# Minibinder design against a Rhodobacterales antibiotic biosynthesis monooxygenase

Target sequence: MIVRIWQGWTTHENADAYEHLLTTKIIPAILAKEIPGLLDVEVFRRETEDETEFMTKYSFDKMDSVKLMAGGDPEKSFVPEEAQRVLKRFETFARHFEKKY

Starting binder sequence: SEELARYLRELFEFLAEKGDREVNREFIRLYMEVRRAKSPEEKRRAAERLAEFFLRWLDSIDVSEEEYERYRRIALAFFEKLLSS

Modelled complex:
């Protein structure tokens, strides 16, 4: 099993707006594509001193399935323009890990 | 299938309009259980849990009779298609 991890950061003030956008629009739009081999999606949030951190974790059966979602360069992230308006900063890449346990 | 994708988009759009963070998260969690199912029986049980959750939620919210009937019908068609695919 492959997990795809991406991180983004908001100001504390924009955190709830981004979380709402992520959970009600961004993730649902991905799920509605019915990408073969996509098995799970999880969202994580924590407050730091100056920012709210978000991490998304997509679980796939294999790397080929990741490529169906991510396209030709699976390590490149896609961050919708609407999300960019509420994010302070974000990763332009995503990391892939093989789940061992 | 394109039919499943269309139903799913309609249900997600409705959840975004009428639901909240917890309802949306639970719908997604239950849908992903269907995706992870490894046997026809496991898939049936997961789809039944998803259907039961959505229909109970639909019964709990304040919507017009027309809206209620529309989304009840879309949900039942979606769940039937999930089981046949």
């Amino acid at each position: 099993m492959i997990v795809r991890i991406w991180q983004g950061w908001t100001t504390h003030e924009n955190a709830d707006a981004y979380e709402h956008l992520l959970t009600t629009k961004i993730i649902p739009a991905i799920l509605a594509k019915e990408i073969p081999g996509l098995l799970d999606v999880e969202v994580f949030r924590r407050e730091t001193e100056d920012e709210t951190e978000f991490m998304t974790k997509y679980s796939f059966d294999k790397m080929d399935s990741v490529k169906l979602m991510a396209g030709g360069d699976p390590e490149k992230s896609f961050v919708p323009e609407e999300a960019q308006r509420v994010l302070k900063r974000f990763e332009t890449f995503a990391r892939h890990f093989e789940k061992k346990y | 299938s394109e039919e499943l994708a269309r139903y799913l988009r309609e249900l997600f759009e409705f959840l975004a309009e009428k639901g909240d963070r917890e309802v949306n998260r639970e719908f997604i969690r239950l849908y992903m259980e269907v995706r992870r199912a490894k046997s026809p029986e496991e898939k049936r049980r997961a789809a039944e849990r998803l259907a039961e959750f959505f229909l109970r939620w639909l019964d709990s919210i304040d919507v017009s009779e027309e809206e209620y009937e529309r989304y009840r019908r879309i949900a039942l068609a979606f769940f039937e298609k999930l089981l046949s695919s």

The site on the monooxygenase covers a helical stretch (Glu19, His20, Thr23, Thr24, Ile27, Pro28, Leu31, Ala32), a loop (Glu34 to Leu38) and a strand (Leu39 to Val41). The 85-residue binder meets it mainly with helices 1 and 2.

All structures and binding outcomes here come from computation, and none has been measured. Each step makes one substitution in the reference, the best design so far, and the substitution is carried forward only if it improves the prediction.

Step 1. M32E replaces binder Met32, in helix 2, which lies against target Leu31, Leu38, Leu39 and Asp40. In the prediction, it appears to compromise binding severely. The variant has no reliable placement on the target. Glutamate probably puts a charge that needs water among the leucines, close to the like charge of target Asp40.

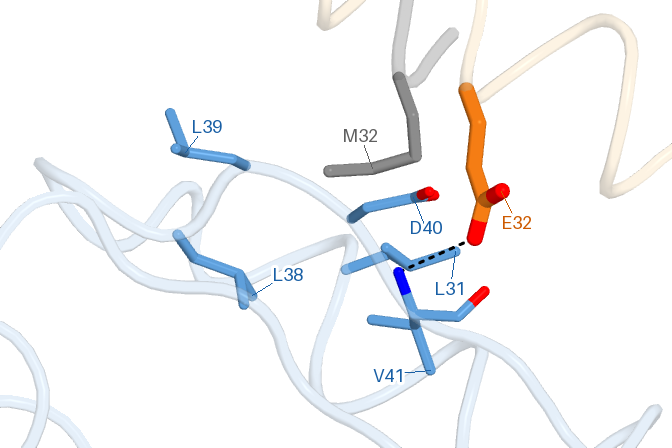
M32E with target Leu31, Leu38, Leu39, Asp40 and Val41, showing the old side chain in gray, the new one in orange and the target's residues in blue. Here and below, any dashes link polar atoms that lie close in one sampled model; only those that persist from model to model count as bonds in the text.

Step 2. S1F changes the binder's first residue, a loop serine whose backbone hydrogen-bonds to target Glu34. Adding it should make binding weaker, by the prediction. Phe1 makes no lasting contact with the target. A greasy ring may be poorly suited to this chain end, though the contacts give no firm explanation.

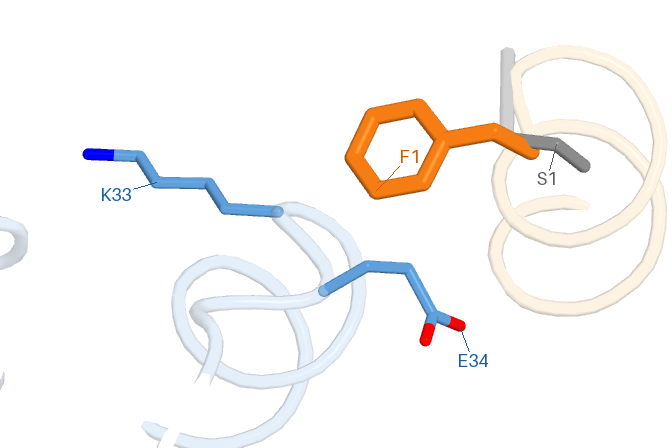
S1F with target Lys33 and Glu34.

Step 3. A5H replaces binder Ala5, in helix 1, which also makes a backbone hydrogen bond to target Glu34. The variant is predicted to reduce binding relative to the reference. His5 keeps that bond, rests against target Lys33 and Glu34, and hydrogen-bonds to the Lys33 backbone, while binder Ser1 loses its bond. The added contacts bring no benefit, perhaps because helix 1 has little room for a ring beside the target loop.

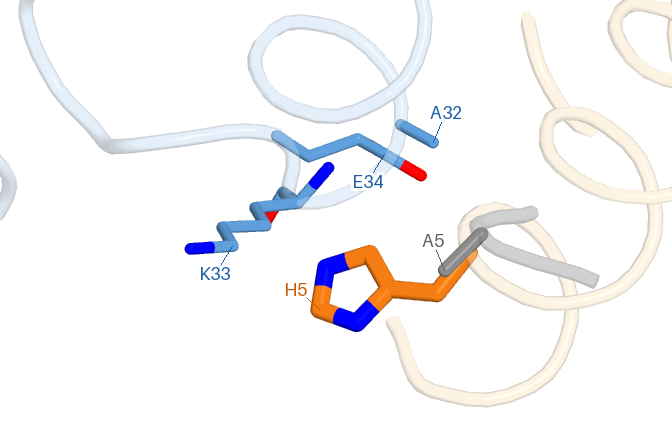
A5H with target Ala32, Lys33 and Glu34.

Step 4. Y31V replaces binder Tyr31, in helix 2, which only grazes target Leu31 and Glu34. Versus the reference, the variant is expected to bind worse. Val31 does not reliably reach the target. The tyrosine may cover the edge of the interface or support its neighbors, and valine is also less comfortable in a helix.

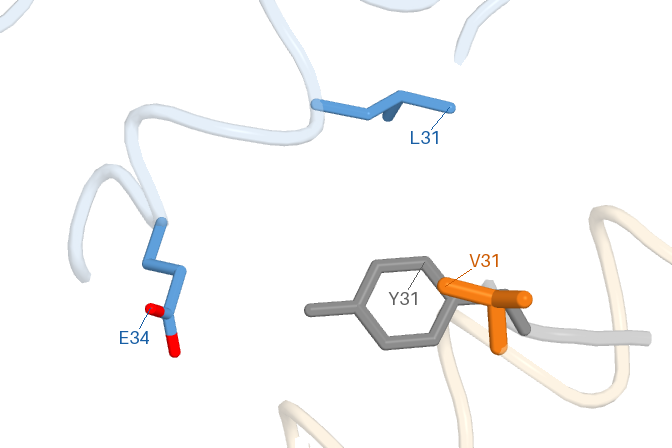
Y31V with target Leu31 and Glu34.

Step 5. L4Y changes binder Leu4, which sits in helix 1 against target Glu34. As modelled, it appears to weaken binding. Tyr4 touches target Ala32 as well as Glu34, but binder Ser1 loses its hydrogen bond, and binder Arg35 gives up its bond to the target Leu38 backbone while settling against Glu34. The bulkier ring probably disturbs the fit around the loop.

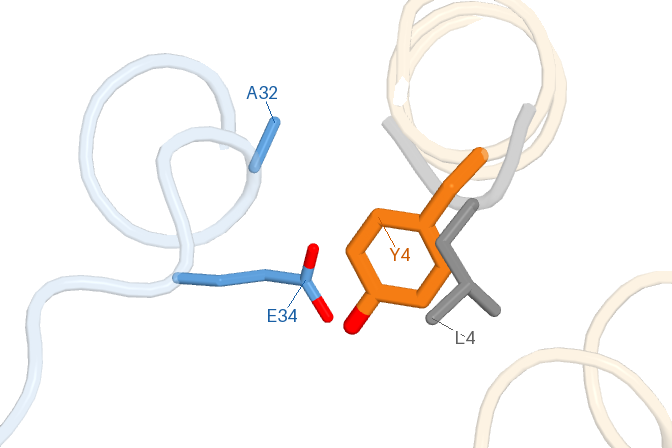
L4Y with target Ala32 and Glu34, with the old binder laid onto the new pose.

Step 6. R36G removes the side chain of binder Arg36, in helix 2, which rests on target Leu39, hydrogen-bonds to its backbone and forms a salt bridge with Asp40. The substitution should loosen predicted binding. Gly36 holds no contact and the binder shifts. Binder Arg25 takes up target Asp40 and the Val41 backbone, while binder Arg21 loses its salt bridge to target Glu19 and binder Arg35 its bond to target Leu38. Arg36 likely fixes the helix against the strand, and glycine may also destabilize the helix itself.

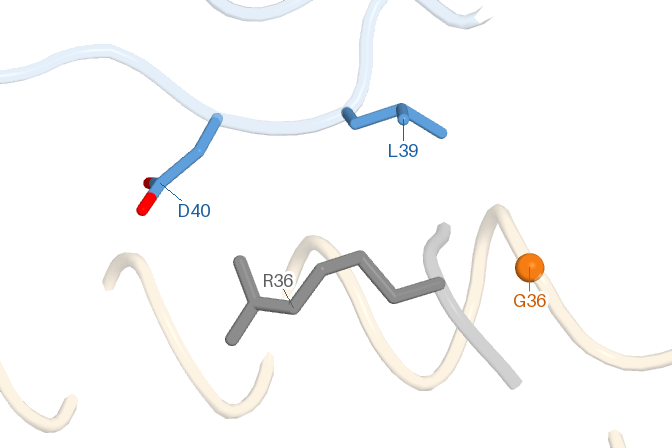
R36G with target Leu39 and Asp40.

Step 7. F12Y adds a hydroxyl to binder Phe12, in helix 1, whose ring lies on target Pro28 and Leu31. The variant reduces computed binding sharply. No trustworthy pose remains. The ring presumably occupies a snug, nonpolar spot where a hydroxyl finds neither space nor a hydrogen-bond partner.

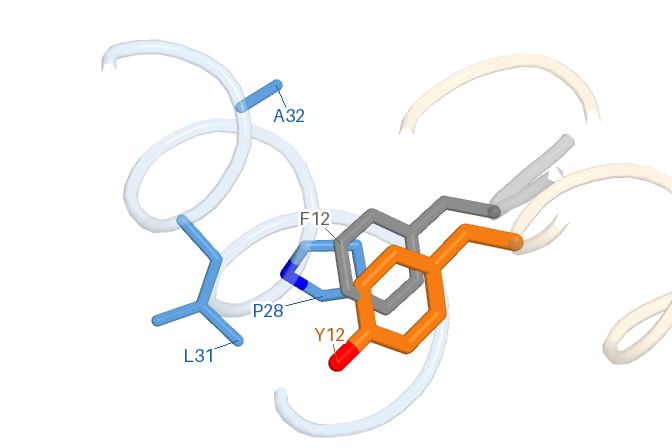
F12Y with target Pro28, Leu31 and Ala32.

Step 8. I28Q replaces binder Ile28, in helix 2, which touches target Leu31. Against the reference, the variant is predicted to bind worse. Gln28 keeps that contact and hydrogen-bonds to the target Val41 backbone, and binder Arg25 engages target Asp40 and Val41. However, binder Met32 and Arg36 both lose target Asp40, and binder Arg35 loses its bond to target Leu38. The longer side chain seems to reach the strand at the expense of its neighbors.

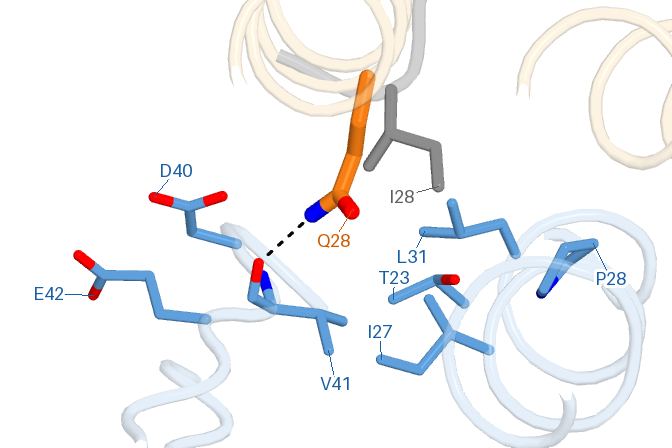
I28Q with nearby target residues, including Ile27, Leu31, Asp40 and Val41.

Step 9. I28F puts an aromatic ring in place of the same binder Ile28, next to target Leu31. In the model, it appears to compromise binding. Phe28 touches target Leu31 and Val41, but the binder moves, its Arg25 again turns to the strand, and its Met32 loses target Leu31 and Asp40. Since a polar and a nonpolar replacement both disturb Met32, isoleucine's compact shape probably matters here.

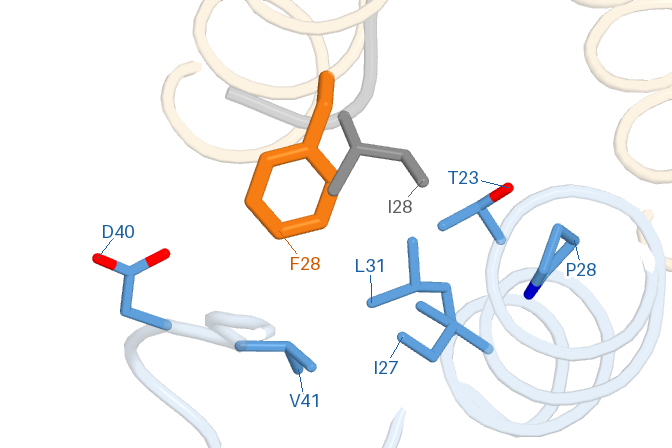
I28F with nearby target residues, including Pro28, Leu31, Asp40 and Val41.

Step 10. R73E reverses the charge of binder Arg73, in helix 4, which has no regular contact with the target. Adding it should make predicted binding essentially no different, and it is not kept. Glu73 also stays clear of the target, which likely explains the tolerance. Binder Ser1 loses its bond to target Glu34 here too, so that bond alone is unlikely to explain the earlier setbacks.

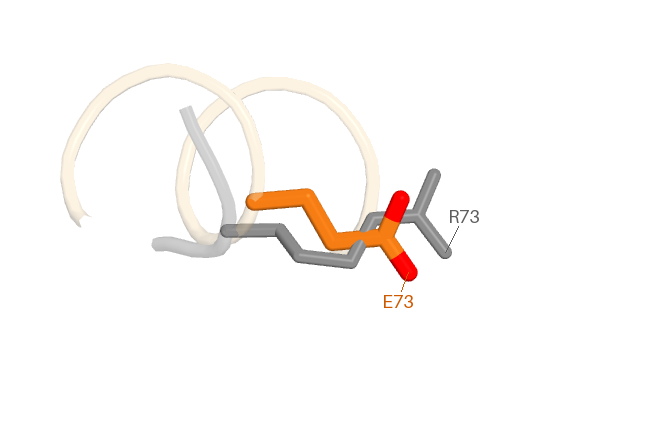
R73E, with no target residue close enough to be drawn.

Step 11. M32H returns to binder Met32 and its contacts with target Leu31, Leu38, Leu39 and Asp40. The variant greatly reduces predicted binding relative to the reference. As with glutamate, the binder cannot be placed with confidence. Histidine is mostly uncharged, so charge repulsion is unlikely to be the whole story. This patch seems to need a flexible, nonpolar side chain.

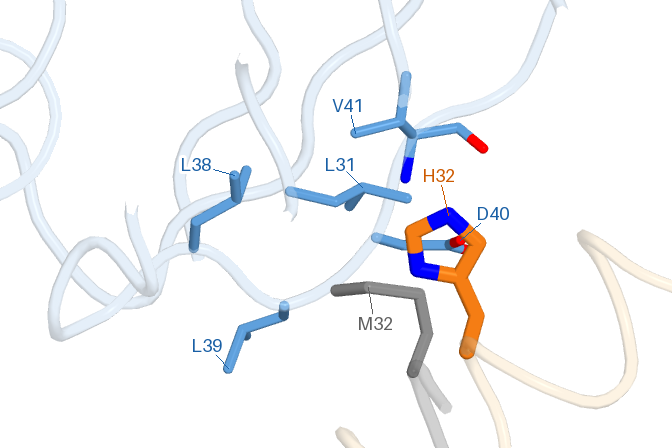
M32H with target Leu31, Leu38, Leu39, Asp40 and Val41.

Step 12. R25K replaces binder Arg25, in helix 2, which makes no consistent target contact in the reference. The variant is predicted to bind better, and it becomes the reference. Lys25 forms a salt bridge with target Glu19. On the binder, Arg21 also gains contact with target Thr23, Ile28 touches target Pro28, and Tyr31 hydrogen-bonds to target Glu34, while Ser1 loses its bond. Lysine's smaller charged tip may suit Glu19 better than arginine, which turns toward the strand in several variants with weaker predictions.

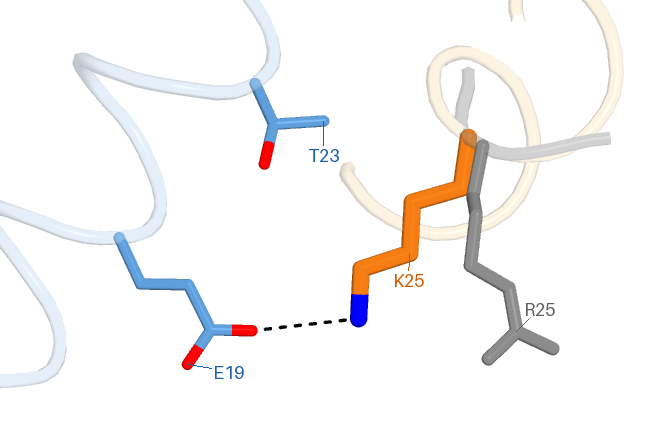
R25K with target Glu19 and Thr23.

Step 13. R35E changes binder Arg35, in helix 2, which hydrogen-bonds to the backbone of target Ile35 and Leu38. By the computation, it appears to damage binding badly. The variant yields no dependable pose. Arginine can donate hydrogen bonds to the loop's carbonyl oxygens, whereas glutamate cannot and is probably also repelled by target Glu34.

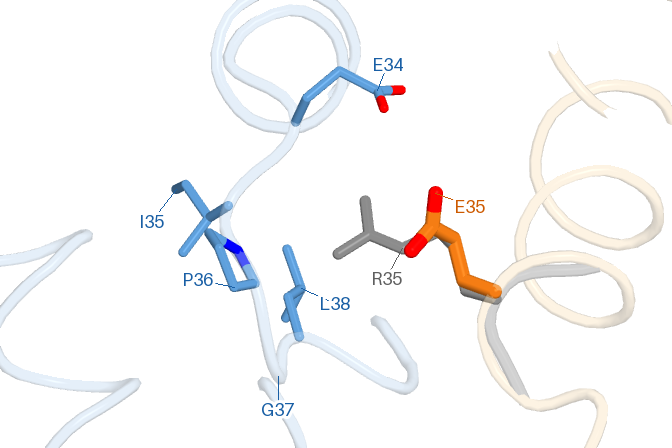
R35E with the target loop from Glu34 to Leu38, with the variant laid onto the earlier design's pose.

Step 14. R21Q replaces binder Arg21, in helix 2. The arginine touches target Glu19 and Thr23, forms a salt bridge with Glu19 and hydrogen-bonds to the Asp16 backbone, but lies near the like charge of target Arg45. Adding R21Q should make predicted binding much tighter, and it joins R25K in the reference. Gln21 lies against target Glu19, His20 and Thr23 and hydrogen-bonds to the His20 backbone. Binder Lys25 gains target Thr23, and binder Met32 gains target Val41. A shorter, neutral residue likely fits closer and relieves the repulsion, while Lys25 remains to pair with Glu19.

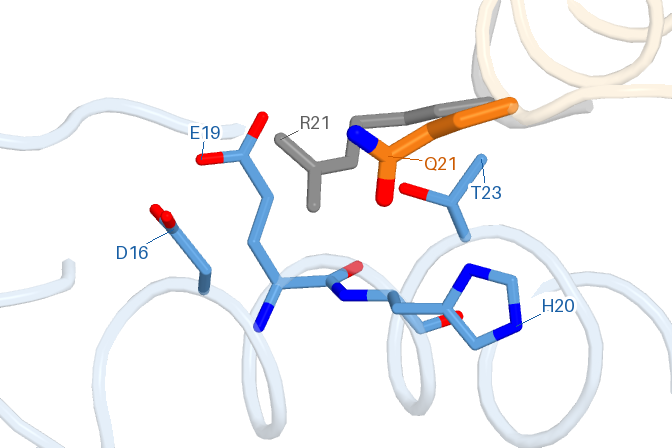
R21Q with target Asp16, Glu19, His20 and Thr23.

Step 15. L4F revisits binder Leu4, which still rests on target Glu34. Relative to the reference, the variant reduces modelled binding. Phe4 keeps that contact and a few others appear, but binder Tyr31 loses its hydrogen bond to target Glu34, binder Arg35 its salt bridge to the same residue, and binder Ala16 its contact with target Thr24. Taken with L4Y, this suggests that the trouble is the ring's bulk, with or without a hydroxyl.

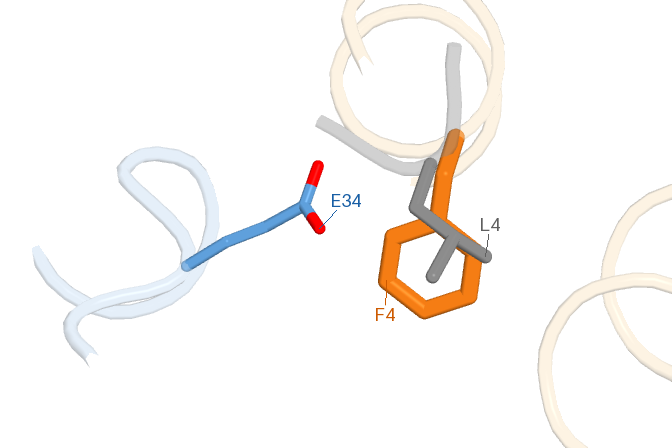
L4F with target Glu34.

Step 16. L8K replaces binder Leu8, in helix 1, which sits against target Ala32. Versus the reference, the variant is expected to bind far worse. Lys8 keeps that contact, forms a salt bridge with target Glu34 and hydrogen-bonds to the Leu31 and Lys33 backbone. Meanwhile, binder Leu4, Ala16 and Gln21 lose their packing against target Glu34, Thr24 and Glu19, respectively. The new polar bonds probably do not repay the cost of putting a charge in a nonpolar spot.

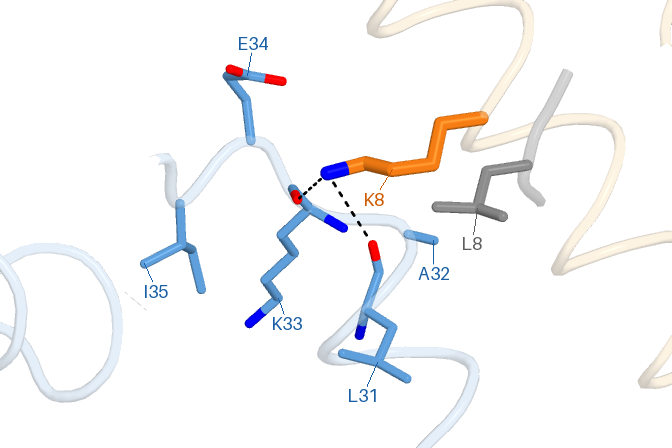
L8K with target Leu31, Ala32, Lys33, Glu34 and Ile35.

Step 17. Q21I replaces binder Gln21, which touches target Glu19, His20 and Thr23 and hydrogen-bonds to the His20 backbone. In the prediction, it appears to boost binding, and it is kept. Ile21 touches the same residues without the hydrogen bond. Binder Tyr31 gains contact with target Leu31, and binder Lys25 loses target Thr23. Both replacements at position 21 suggest that neutral, close packing counts for more there than polar bonds.

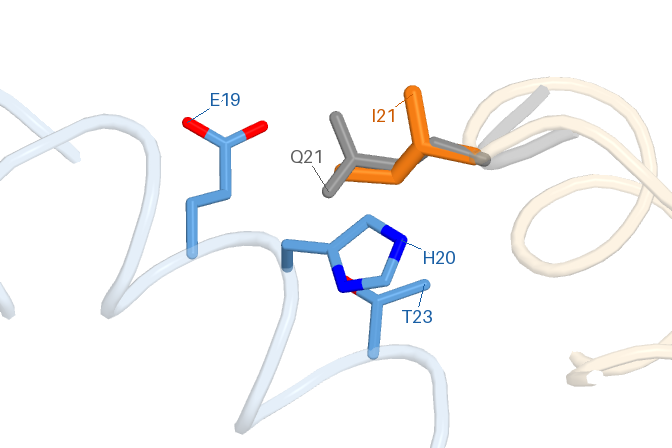
Q21I with target Glu19, His20 and Thr23.

The best design carries R25K and R21I, the latter reached by way of glutamine. It is predicted to bind far better than the starting binder, and its interface is modelled with confidence.

Final binder sequence: SEELARYLRELFEFLAEKGDIEVNKEFIRLYMEVRRAKSPEEKRRAAERLAEFFLRWLDSIDVSEEEYERYRRIALAFFEKLLSS

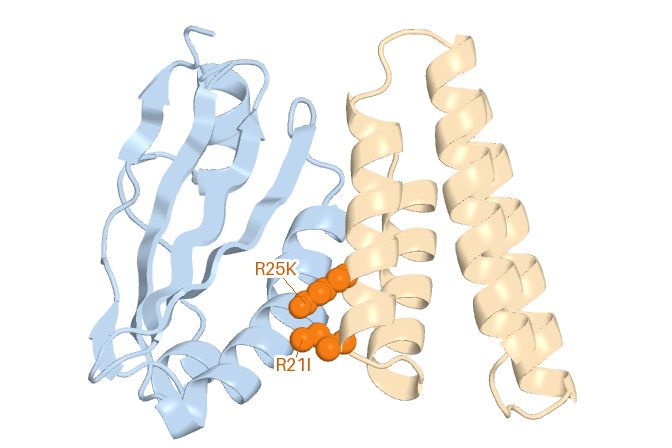
The final complex, with the target in pale blue, the binder in pale orange and the side chains that differ from the start as orange spheres.

The predictions favor a nonpolar center around target Pro28, Leu31, Ala32 and Leu38. On the binder, that means leucine at 8, phenylalanine at 12, compact isoleucine at 28 and flexible methionine at 32. The polar or charged replacements tried at 8, 12 and 32 carry some of the heaviest predicted penalties.

Along the target loop and strand, they favor binder Arg35 to bond with the backbone and binder Arg36 to hold Leu39 and Asp40, with binder Tyr31 reaching target Leu31 and Glu34. At the other end, they favor a neutral side chain at binder position 21, isoleucine most of all, against target Glu19, His20 and Thr23, with lysine at binder position 25 to pair with Glu19.

The predictions disfavor rings at binder positions 1, 4, 5 and 28, an acid at 35, shortened side chains at 31 and 36, and a positive charge near target Arg45. They also disfavor extra contacts that come at the cost of the neighboring residues' fit.